# Mutating a nanobody against a RelE/ParE family toxin

The target is a RelE/ParE family toxin of a type II toxin-antitoxin system, from a Candidatus Woesearchaeota archaeon.

Target sequence: MFSLELSSHAIRFLNKADKALAKRIMERIKRLTENPYPSEMVRIENRKEKVYRIRVGDYRVLYTVDLPIIYILDIDKRESIYHK

The site combines the target's N-terminal strand, S3 to L6, with a helical surface carrying nonpolar I11, L14 and M26 alongside polar R12 and N15.

The binder is a 126-residue nanobody, numbered sequentially along its chain. Starting sequence: QVQLQESGGGLVQAGGSLRLSCAASGNIDDILFSGWYRQAPGKERELVASILFNIFTAYADSVKGRFTISRDNAKNTVYLQMNSLKPEDTAVYYCAASLSRRLLPPSLFRVRYQYWGQGTQVTVSS

Computed backbone of the complex, before any changes:
């Protein structure tokens, strides 16, 4: 099993999110400790570093894998990223 | 840097209730875990309850169903509601917080706490 390291942005997001959303996101993130490459993950193509994404509702979780550590980089709403 | 201040301790009869409060100040948006520990005379400090963010809780077996931890982000306060109190609940209760960004398997609640309150005495008489 692998450990998780959460960025400051991810921690602040989860502290501010409503409880149901934060719970859903954390449950999905916990599954990465057993399998960091779930079938629903996508590699982000526009980066040199290997950054992966999973989705939880309208939100995405960006992470990297440097075993035995999985780094949670960011949690964002999908639509706001596309509107930039 | 987080500063923690407990309140709400006191003397209560068995079967009674108390609510402990832990007010946090400083870099509170970065708090990952909050917890309550207790230490009875001659005993080691033990975990009573912990909360990850404001959503996932864990409890010592001896307090399950009687104690509830919660976190109010608007007030930057963590609570321990203690119901059906017993004389064996008598202890000094300590609030703790962790700003650690790492969650360790197999239990995500295996955490080292960096910040502690001064403690509040809870005494349960028969």
């Amino acid at each position: 099993m692998f450990s998780l390291e959460l960025s400051s942005h991810a921690i602040r997001f989860l502290n501010k999110a409503d409880k149901a959303l934060a719970k859903r996101i954390m449950e999905r993130i916990k599954r990465l400790t057993e399998n960091p490459y779930p079938s629903e993950m996508v590699r982000i193509e526009n980066r040199k570093e290997k950054v992966y994404r999973i989705r939880v509702g309208d939100y995405r979780v960006l992470y990297t894998v440097d075993l035995p550590i999985i780094y949670i980089l960011d949690i964002d709403k999908r639509e706001s990223i596309y509107h930039k | 840097q987080v500063q923690l201040q407990e309140s709400g301790g006191g003397l209560v009869q068995a079967g009674g209730s108390l609510r402990l409060s832990c007010a946090a100040s400083g870099n509170i948006d970065d708090i990952l875990f909050s917890g309550w520990y207790r230490q009875a005379p001659g005993k080691e400090r033990e975990l009573v309850a912990s909360i990850l963010f404001n959503i996932f809780t864990a409890y010592a077996d001896s307090v399950k169903g009687r104690f509830t931890i919660s976190r109010d982000n608007a007030k930057n306060t963590v609570y321990l509601q203690m119901n059906s109190l017993k004389p064996e609940d008598t202890a000094v209760y300590y609030c703790a917080a962790s700003l650690s960004r790492r969650l360790l398997p197999p239990s995500l609640f295996r955490v080292r706490y960096q910040y502690w309150g001064q403690g509040t005495q809870v005494t349960v008489s028969s």

At the start, binder R101 and L103 in CDR3 form backbone hydrogen bonds with the target strand. F53, I55 and F56 in CDR2 lie against the helices, while CDR1 meets target I11, R12 and N15.

All structures and binding effects here are computed, not measured. Each step mutates the reference, meaning the best binder so far, and is compared with it.

## Step 1: F53->M + R102->D + L103->I

F53->M + R102->D + L103->I gives a large predicted loss, so the starting design remains the reference. Originally, F53 sits among target L6, I11, L14, N15 and M26, R102 forms a salt bridge with target E5, and L103 rests on target L4 and L6. The mutant cannot be placed reliably on the target. Aspartate might repel E5, but the three effects cannot be separated.

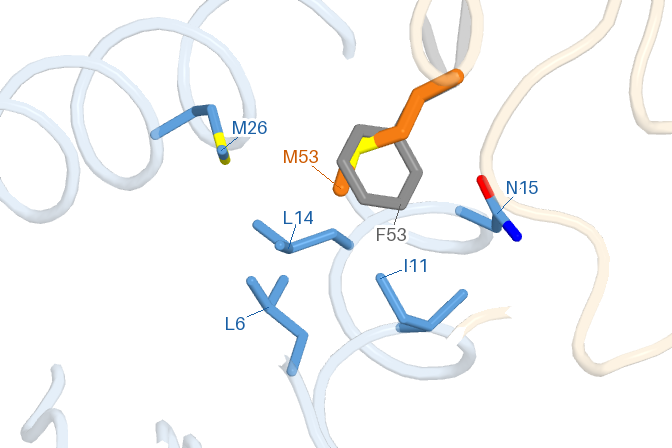
F53->M beside target L6, I11, L14, N15 and M26, with the old side chain gray, the new one orange and target residues blue. Only one of the repeated predictions is pictured each time, with dashes for its possible hydrogen bonds; the text follows the consensus of the predictions, so the two can differ.

## Step 2: N54->R + L104->S

With N54->R + L104->S, predicted affinity rises, and this design becomes the reference. N54 only grazes target K19, whereas arginine lies along it and hydrogen-bonds to the target backbone at N15 and A17. S104 turns a marginal contact with target S3 into a hydrogen bond, and binder D29 gains a salt bridge to target K16. Either mutation could account for the gain.

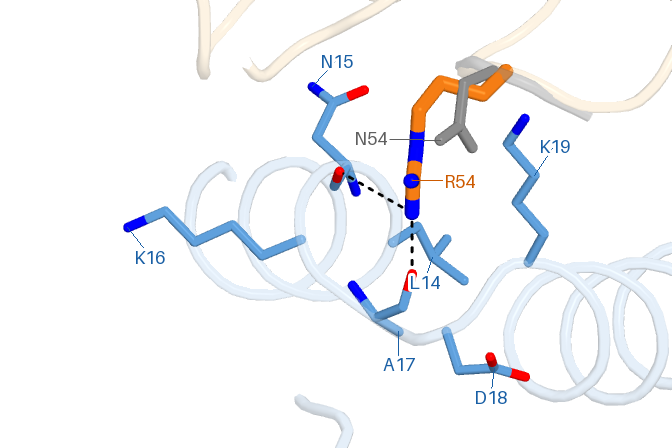
N54->R beside target residues L14 through K19.

## Step 3: R54->T + L99->M + P105->L

R54->T + L99->M + P105->L is computed to be unfavorable and is dropped. Threonine, probably too short, loses arginine's bonds to the target backbone. Position 99 makes no lasting contact in either form, and position 105 moves from target M1, F2 and S3 to T33. Binder S104 and L108 also let go of target S3 and K30, respectively.

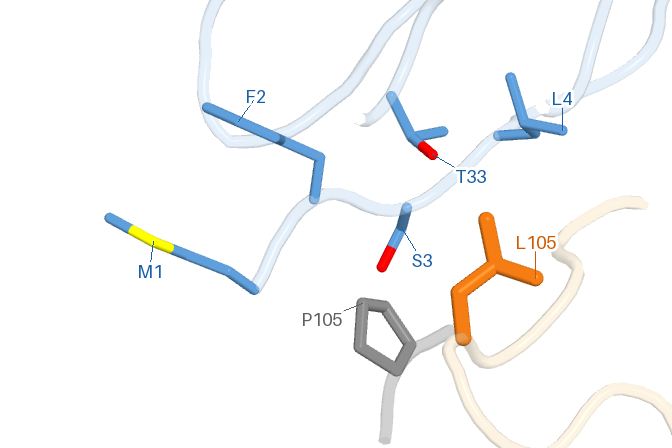
P105->L with target M1 through L4 and T33.

## Step 4: D30->L + L103->F + P105->L

D30->L + L103->F + P105->L brings a predicted gain and is carried forward. L30 gives up a salt bridge with target R12 to lie against S8 and R12, while binder D29 takes over the charge pairing. F103 keeps leucine's strand contacts. L105 now reaches target L4 and K30, as binder L108 leaves K30.

Better nonpolar packing may explain the gain. P105->L also appears in step 3, with different contacts, so its own contribution is unresolved.

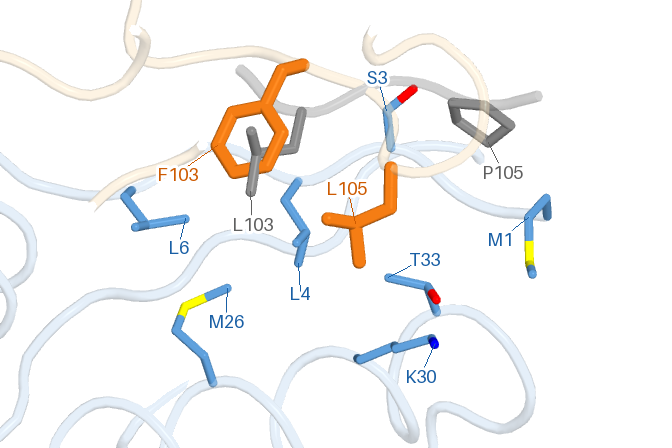
L103->F + P105->L near target M1, L4, L6, M26 and K30.

## Step 5: F53->M + I55->G

After F53->M + I55->G, predicted affinity falls sharply, and the reference stands. Methionine retains target L14, N15 and M26 but misses L6 and I11. Glycine removes the side chain covering target A22, K23 and M26 and may also loosen CDR2. Together, the mutations strip away much of the nonpolar contact with the helices.

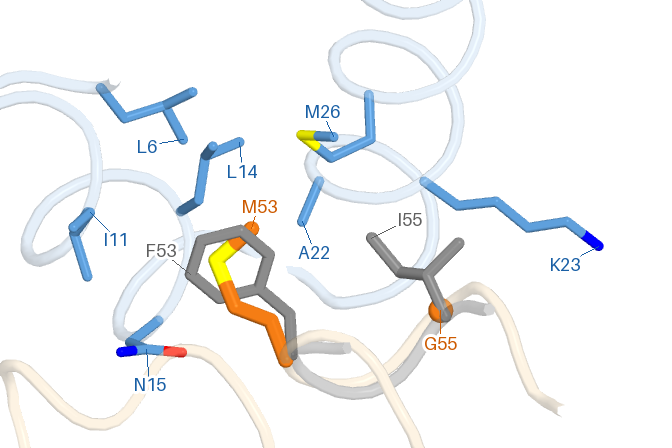
F53->M + I55->G facing target L6, I11, L14, A22, K23 and M26.

## Step 6: F53->L

F53->L leaves predicted affinity about level and is not adopted. Leucine holds target L14 and M26 while losing L6, I11 and N15, and binder R101 picks up contact with target E5. An aromatic ring therefore seems dispensable here. This hints that I55->G matters in step 5, although leucine and methionine need not behave alike.

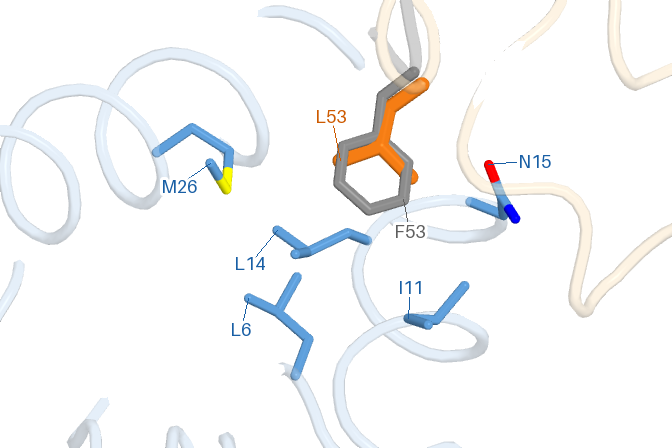
F53->L among target L6, I11, L14, N15 and M26.

## Step 7: R101->F + S104->T

R101->F + S104->T makes the nanobody less likely to bind, by the model, and is set aside. F101 preserves the backbone hydrogen bond with target L6 but loses arginine's packing against L6 and I11. The rigid ring may fit less well than a flexible chain. T104 hydrogen-bonds to target S3, which S104 only brushes in this reference, yet the pair still loses.

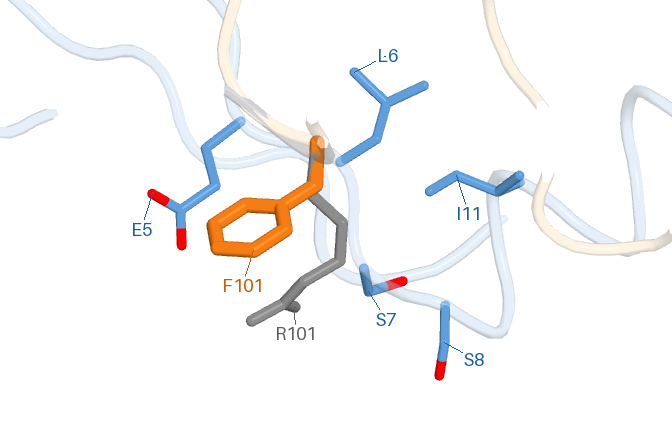
R101->F beside target E5 through S8 and I11.

## Step 8: L32->Y + R102->N + F103->I

L32->Y + R102->N + F103->I is computed to be strongly unfavorable and is discarded. Tyrosine touches target I11 as leucine does, with more bulk to accommodate. N102 loses the salt bridge to target E5 and most contact with I69. I103 keeps its backbone bond to target L4, but its side chain meets only L6. A looser hold on the strand is one plausible cause.

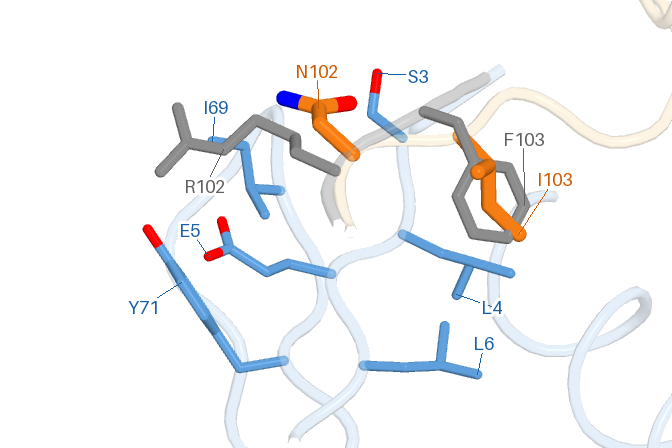
R102->N + F103->I with target S3 through L6, I69 and Y71.

## Step 9: L30->E + R102->L + P106->N

L30->E + R102->L + P106->N is computed to be roughly neutral, leaving the reference in place. E30 forms a salt bridge with target R12 as binder D29 loses its own. L102 retains target I69 without pairing with E5, and N106 touches target M1 as proline does. The E5 salt bridge appears nonessential, unless the other mutations compensate for it.

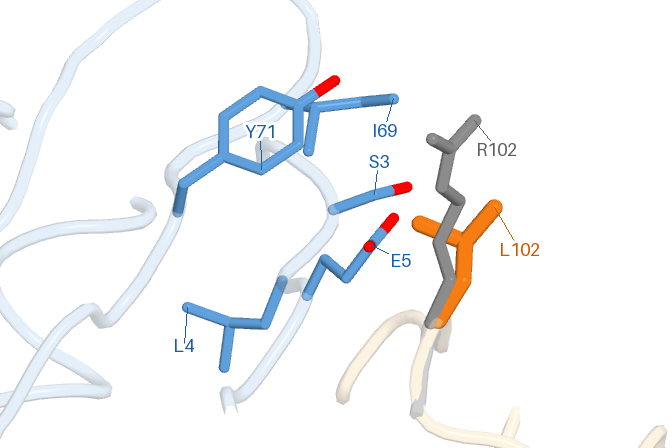
R102->L near target S3, E5, I69 and Y71.

## Step 10: L30->G + L105->D + P106->D

L30->G + L105->D + P106->D produces a steep predicted loss and is not kept. Glycine gives up target S8 and R12, and D106 leaves target M1. D105 replaces packing against target L4 and K30 with a negative charge close to target E34. Repulsion and lost packing probably both contribute.

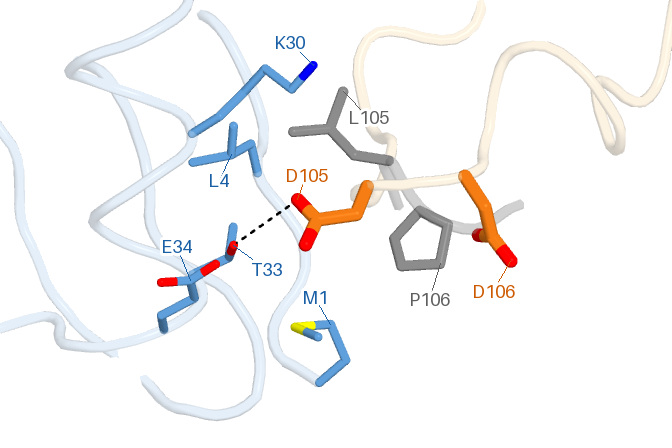
L105->D + P106->D with target M1, L4, K30, T33 and E34.

## Step 11: R102->I + S104->T

With R102->I + S104->T, predicted affinity falls, so neither is retained. Isoleucine still touches target E5 but loses the salt bridge and the I69 contact. T104 again hydrogen-bonds to target S3. Both designs containing T104 do worse, but the threonine is never tested alone.

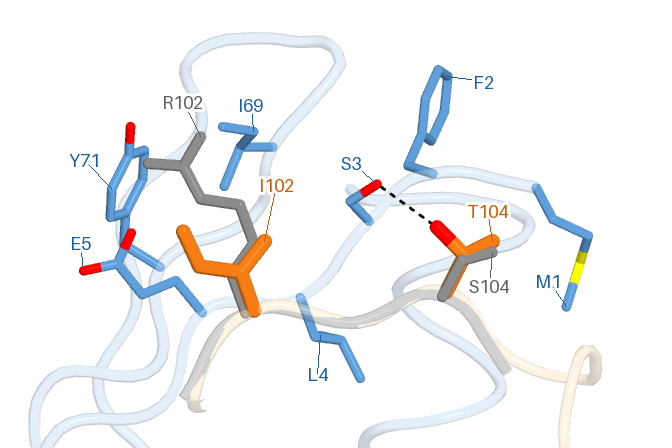
R102->I + S104->T along target M1 through E5, with I69 and Y71.

## Step 12: I31->Y + S104->Q

The I31->Y + S104->Q design is much less likely to bind, by the model, and is dropped. Y31 keeps the backbone hydrogen bond to target N15, while Q104 both touches and hydrogen-bonds to target S3. Elsewhere, binder D29 loses its salt bridge with target R12, and binder P106 leaves target M1. The larger side chains may shift their loops, though the contacts hardly explain so large a loss.

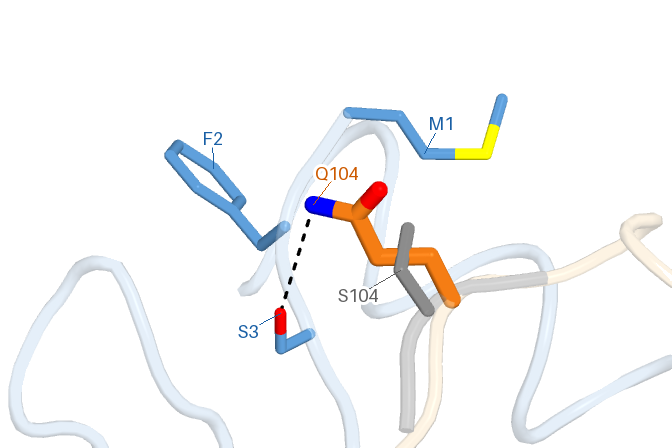
S104->Q beside target M1, F2 and S3.

## Step 13: R54->W

R54->W alone causes a large predicted loss, and arginine stays. In the reference, R54 hydrogen-bonds to the target backbone at L14 and A17. Tryptophan lies against target L14, N15 and K19 but makes neither bond. Carbonyls at the end of a helix are good partners for arginine's hydrogen-bond donors, and added bulk apparently cannot replace that interaction.

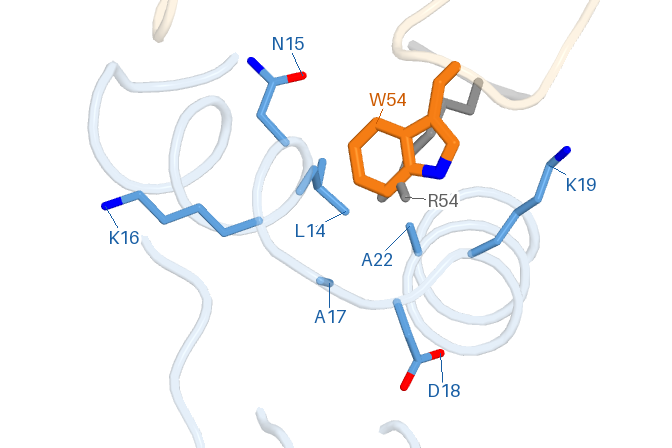
R54->W beside target L14 through K19 and A22.

## Step 14: L52->W

For L52->W, predicted affinity falls steeply, and the reference is unchanged. Leucine scarcely reaches target M26, whereas tryptophan presses against it. Meanwhile, binder I55 loses M26, and framework R71 loses its hydrogen bond to target N15. The large ring seems to gain its contact by displacing others.

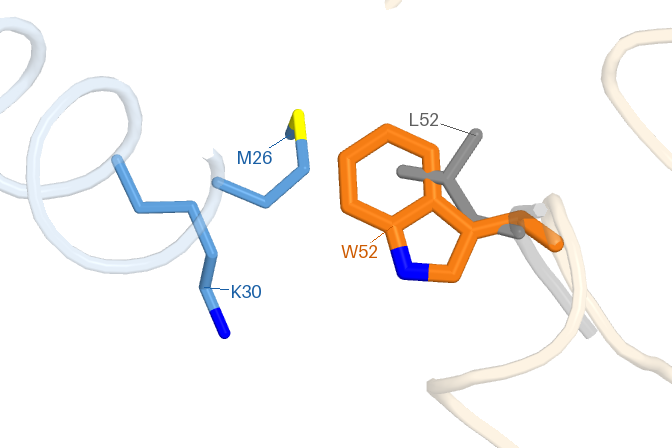
L52->W near target M26 and K30.

## Step 15: I28->T

I28->T makes little predicted difference and is not carried forward. Both side chains only skim target N15. With so little contact, this peripheral position appears indifferent to the added hydroxyl.

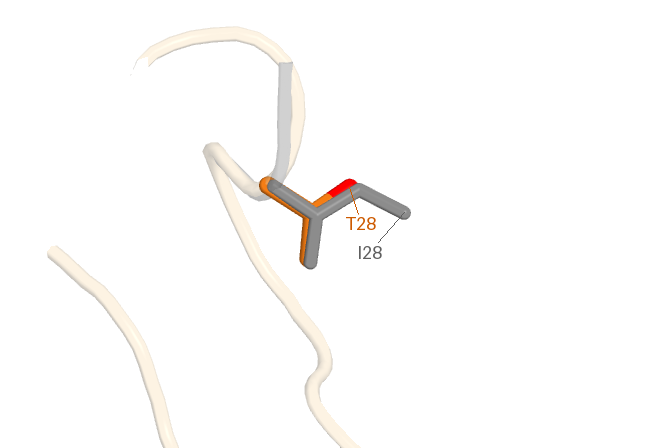
I28->T, with no target residue close enough to be drawn.

## Step 16: R102->H

Under R102->H, predicted affinity holds about steady, and the reference keeps arginine. Histidine loses the salt bridge but stays against target E5 and I69, adding packing and a hydrogen bond at target S3. As in step 9, a design that keeps the I69 contact seems able to do without the charge pair.

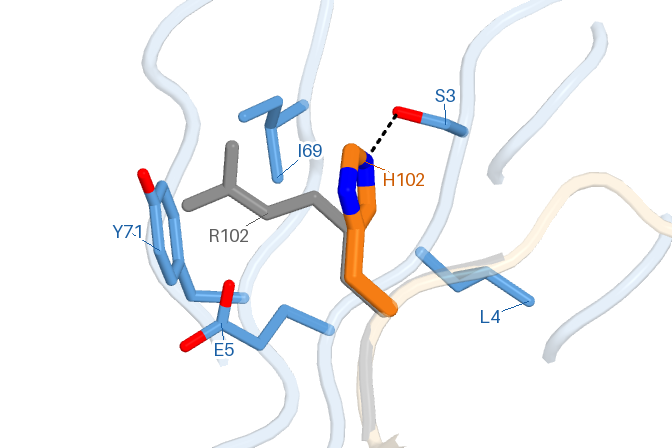
R102->H with target S3, L4, E5, I69 and Y71.

## Step 17: L32->V

L32->V is computed to be favorable and joins the reference. Valine contacts target I11 just as leucine does, and binder R101 gains contact with target E5. The smaller side chain may let the neighboring loop settle. However, that R101 contact also appears in neutral step 6, so the contacts do not fully explain the gain.

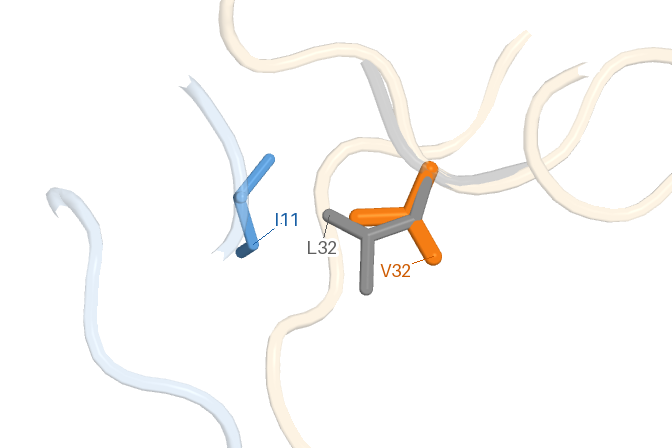
L32->V beside target I11.

## Step 18: F53->E

F53->E results in a predicted loss, so phenylalanine remains. Glutamate touches target L14 and N15 but loses L6, I11 and M26, and binder I55 also comes away from M26. Since leucine is tolerated here, the likely problem is placing a charge on a largely nonpolar patch.

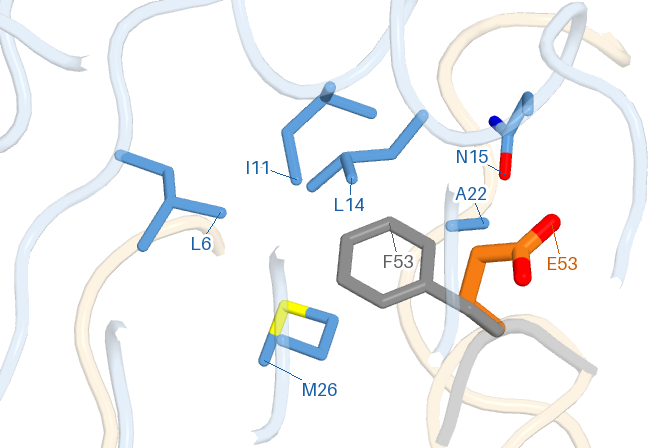
F53->E among target L6, I11, L14, N15, A22 and M26.

## The final design

The best design is the reference from step 17, carrying D30->L + L32->V + N54->R + L103->F + L104->S + P105->L. It shows a large predicted gain over the start, and its interface is modelled with confidence.

Final sequence: QVQLQESGGGLVQAGGSLRLSCAASGNIDLIVFSGWYRQAPGKERELVASILFRIFTAYADSVKGRFTISRDNAKNTVYLQMNSLKPEDTAVYYCAASLSRRFSLPSLFRVRYQYWGQGTQVTVSS

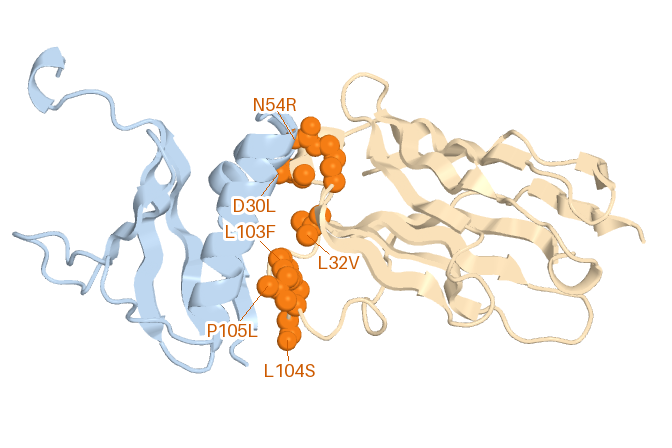
The whole final complex, with the target pale blue, the binder pale orange and side chains that differ from the start as orange spheres.

## What this target wants from a binder

On the helices, the predictions favor nonpolar CDR2 side chains: phenylalanine or leucine at 53, with I55 and F56 around target M26. Arginine is preferred at 54, apparently for its bonds to the target backbone. In CDR1, valine is favored over leucine at 32, against target I11, and an acid at 29 or 30 can pair with target R12. The CDR1 backbone and framework R71 and N73 hold target N15.

Along the strand, the favored designs keep backbone hydrogen bonds from binder 101 and 103 to target L6 and L4, with nonpolar F103 and L105 covering L4. The best design has arginine at 101 and a small serine at 104. Position 102 accepts arginine or histidine against target E5 and I69.

The predictions disfavor glutamate at 53 and tryptophan at 52 or 54. From combined mutations only, they also caution against glycine at 55, acids at 105 and 106, and tyrosine at 31 or 32. A new contact is best judged together with the contacts it displaces.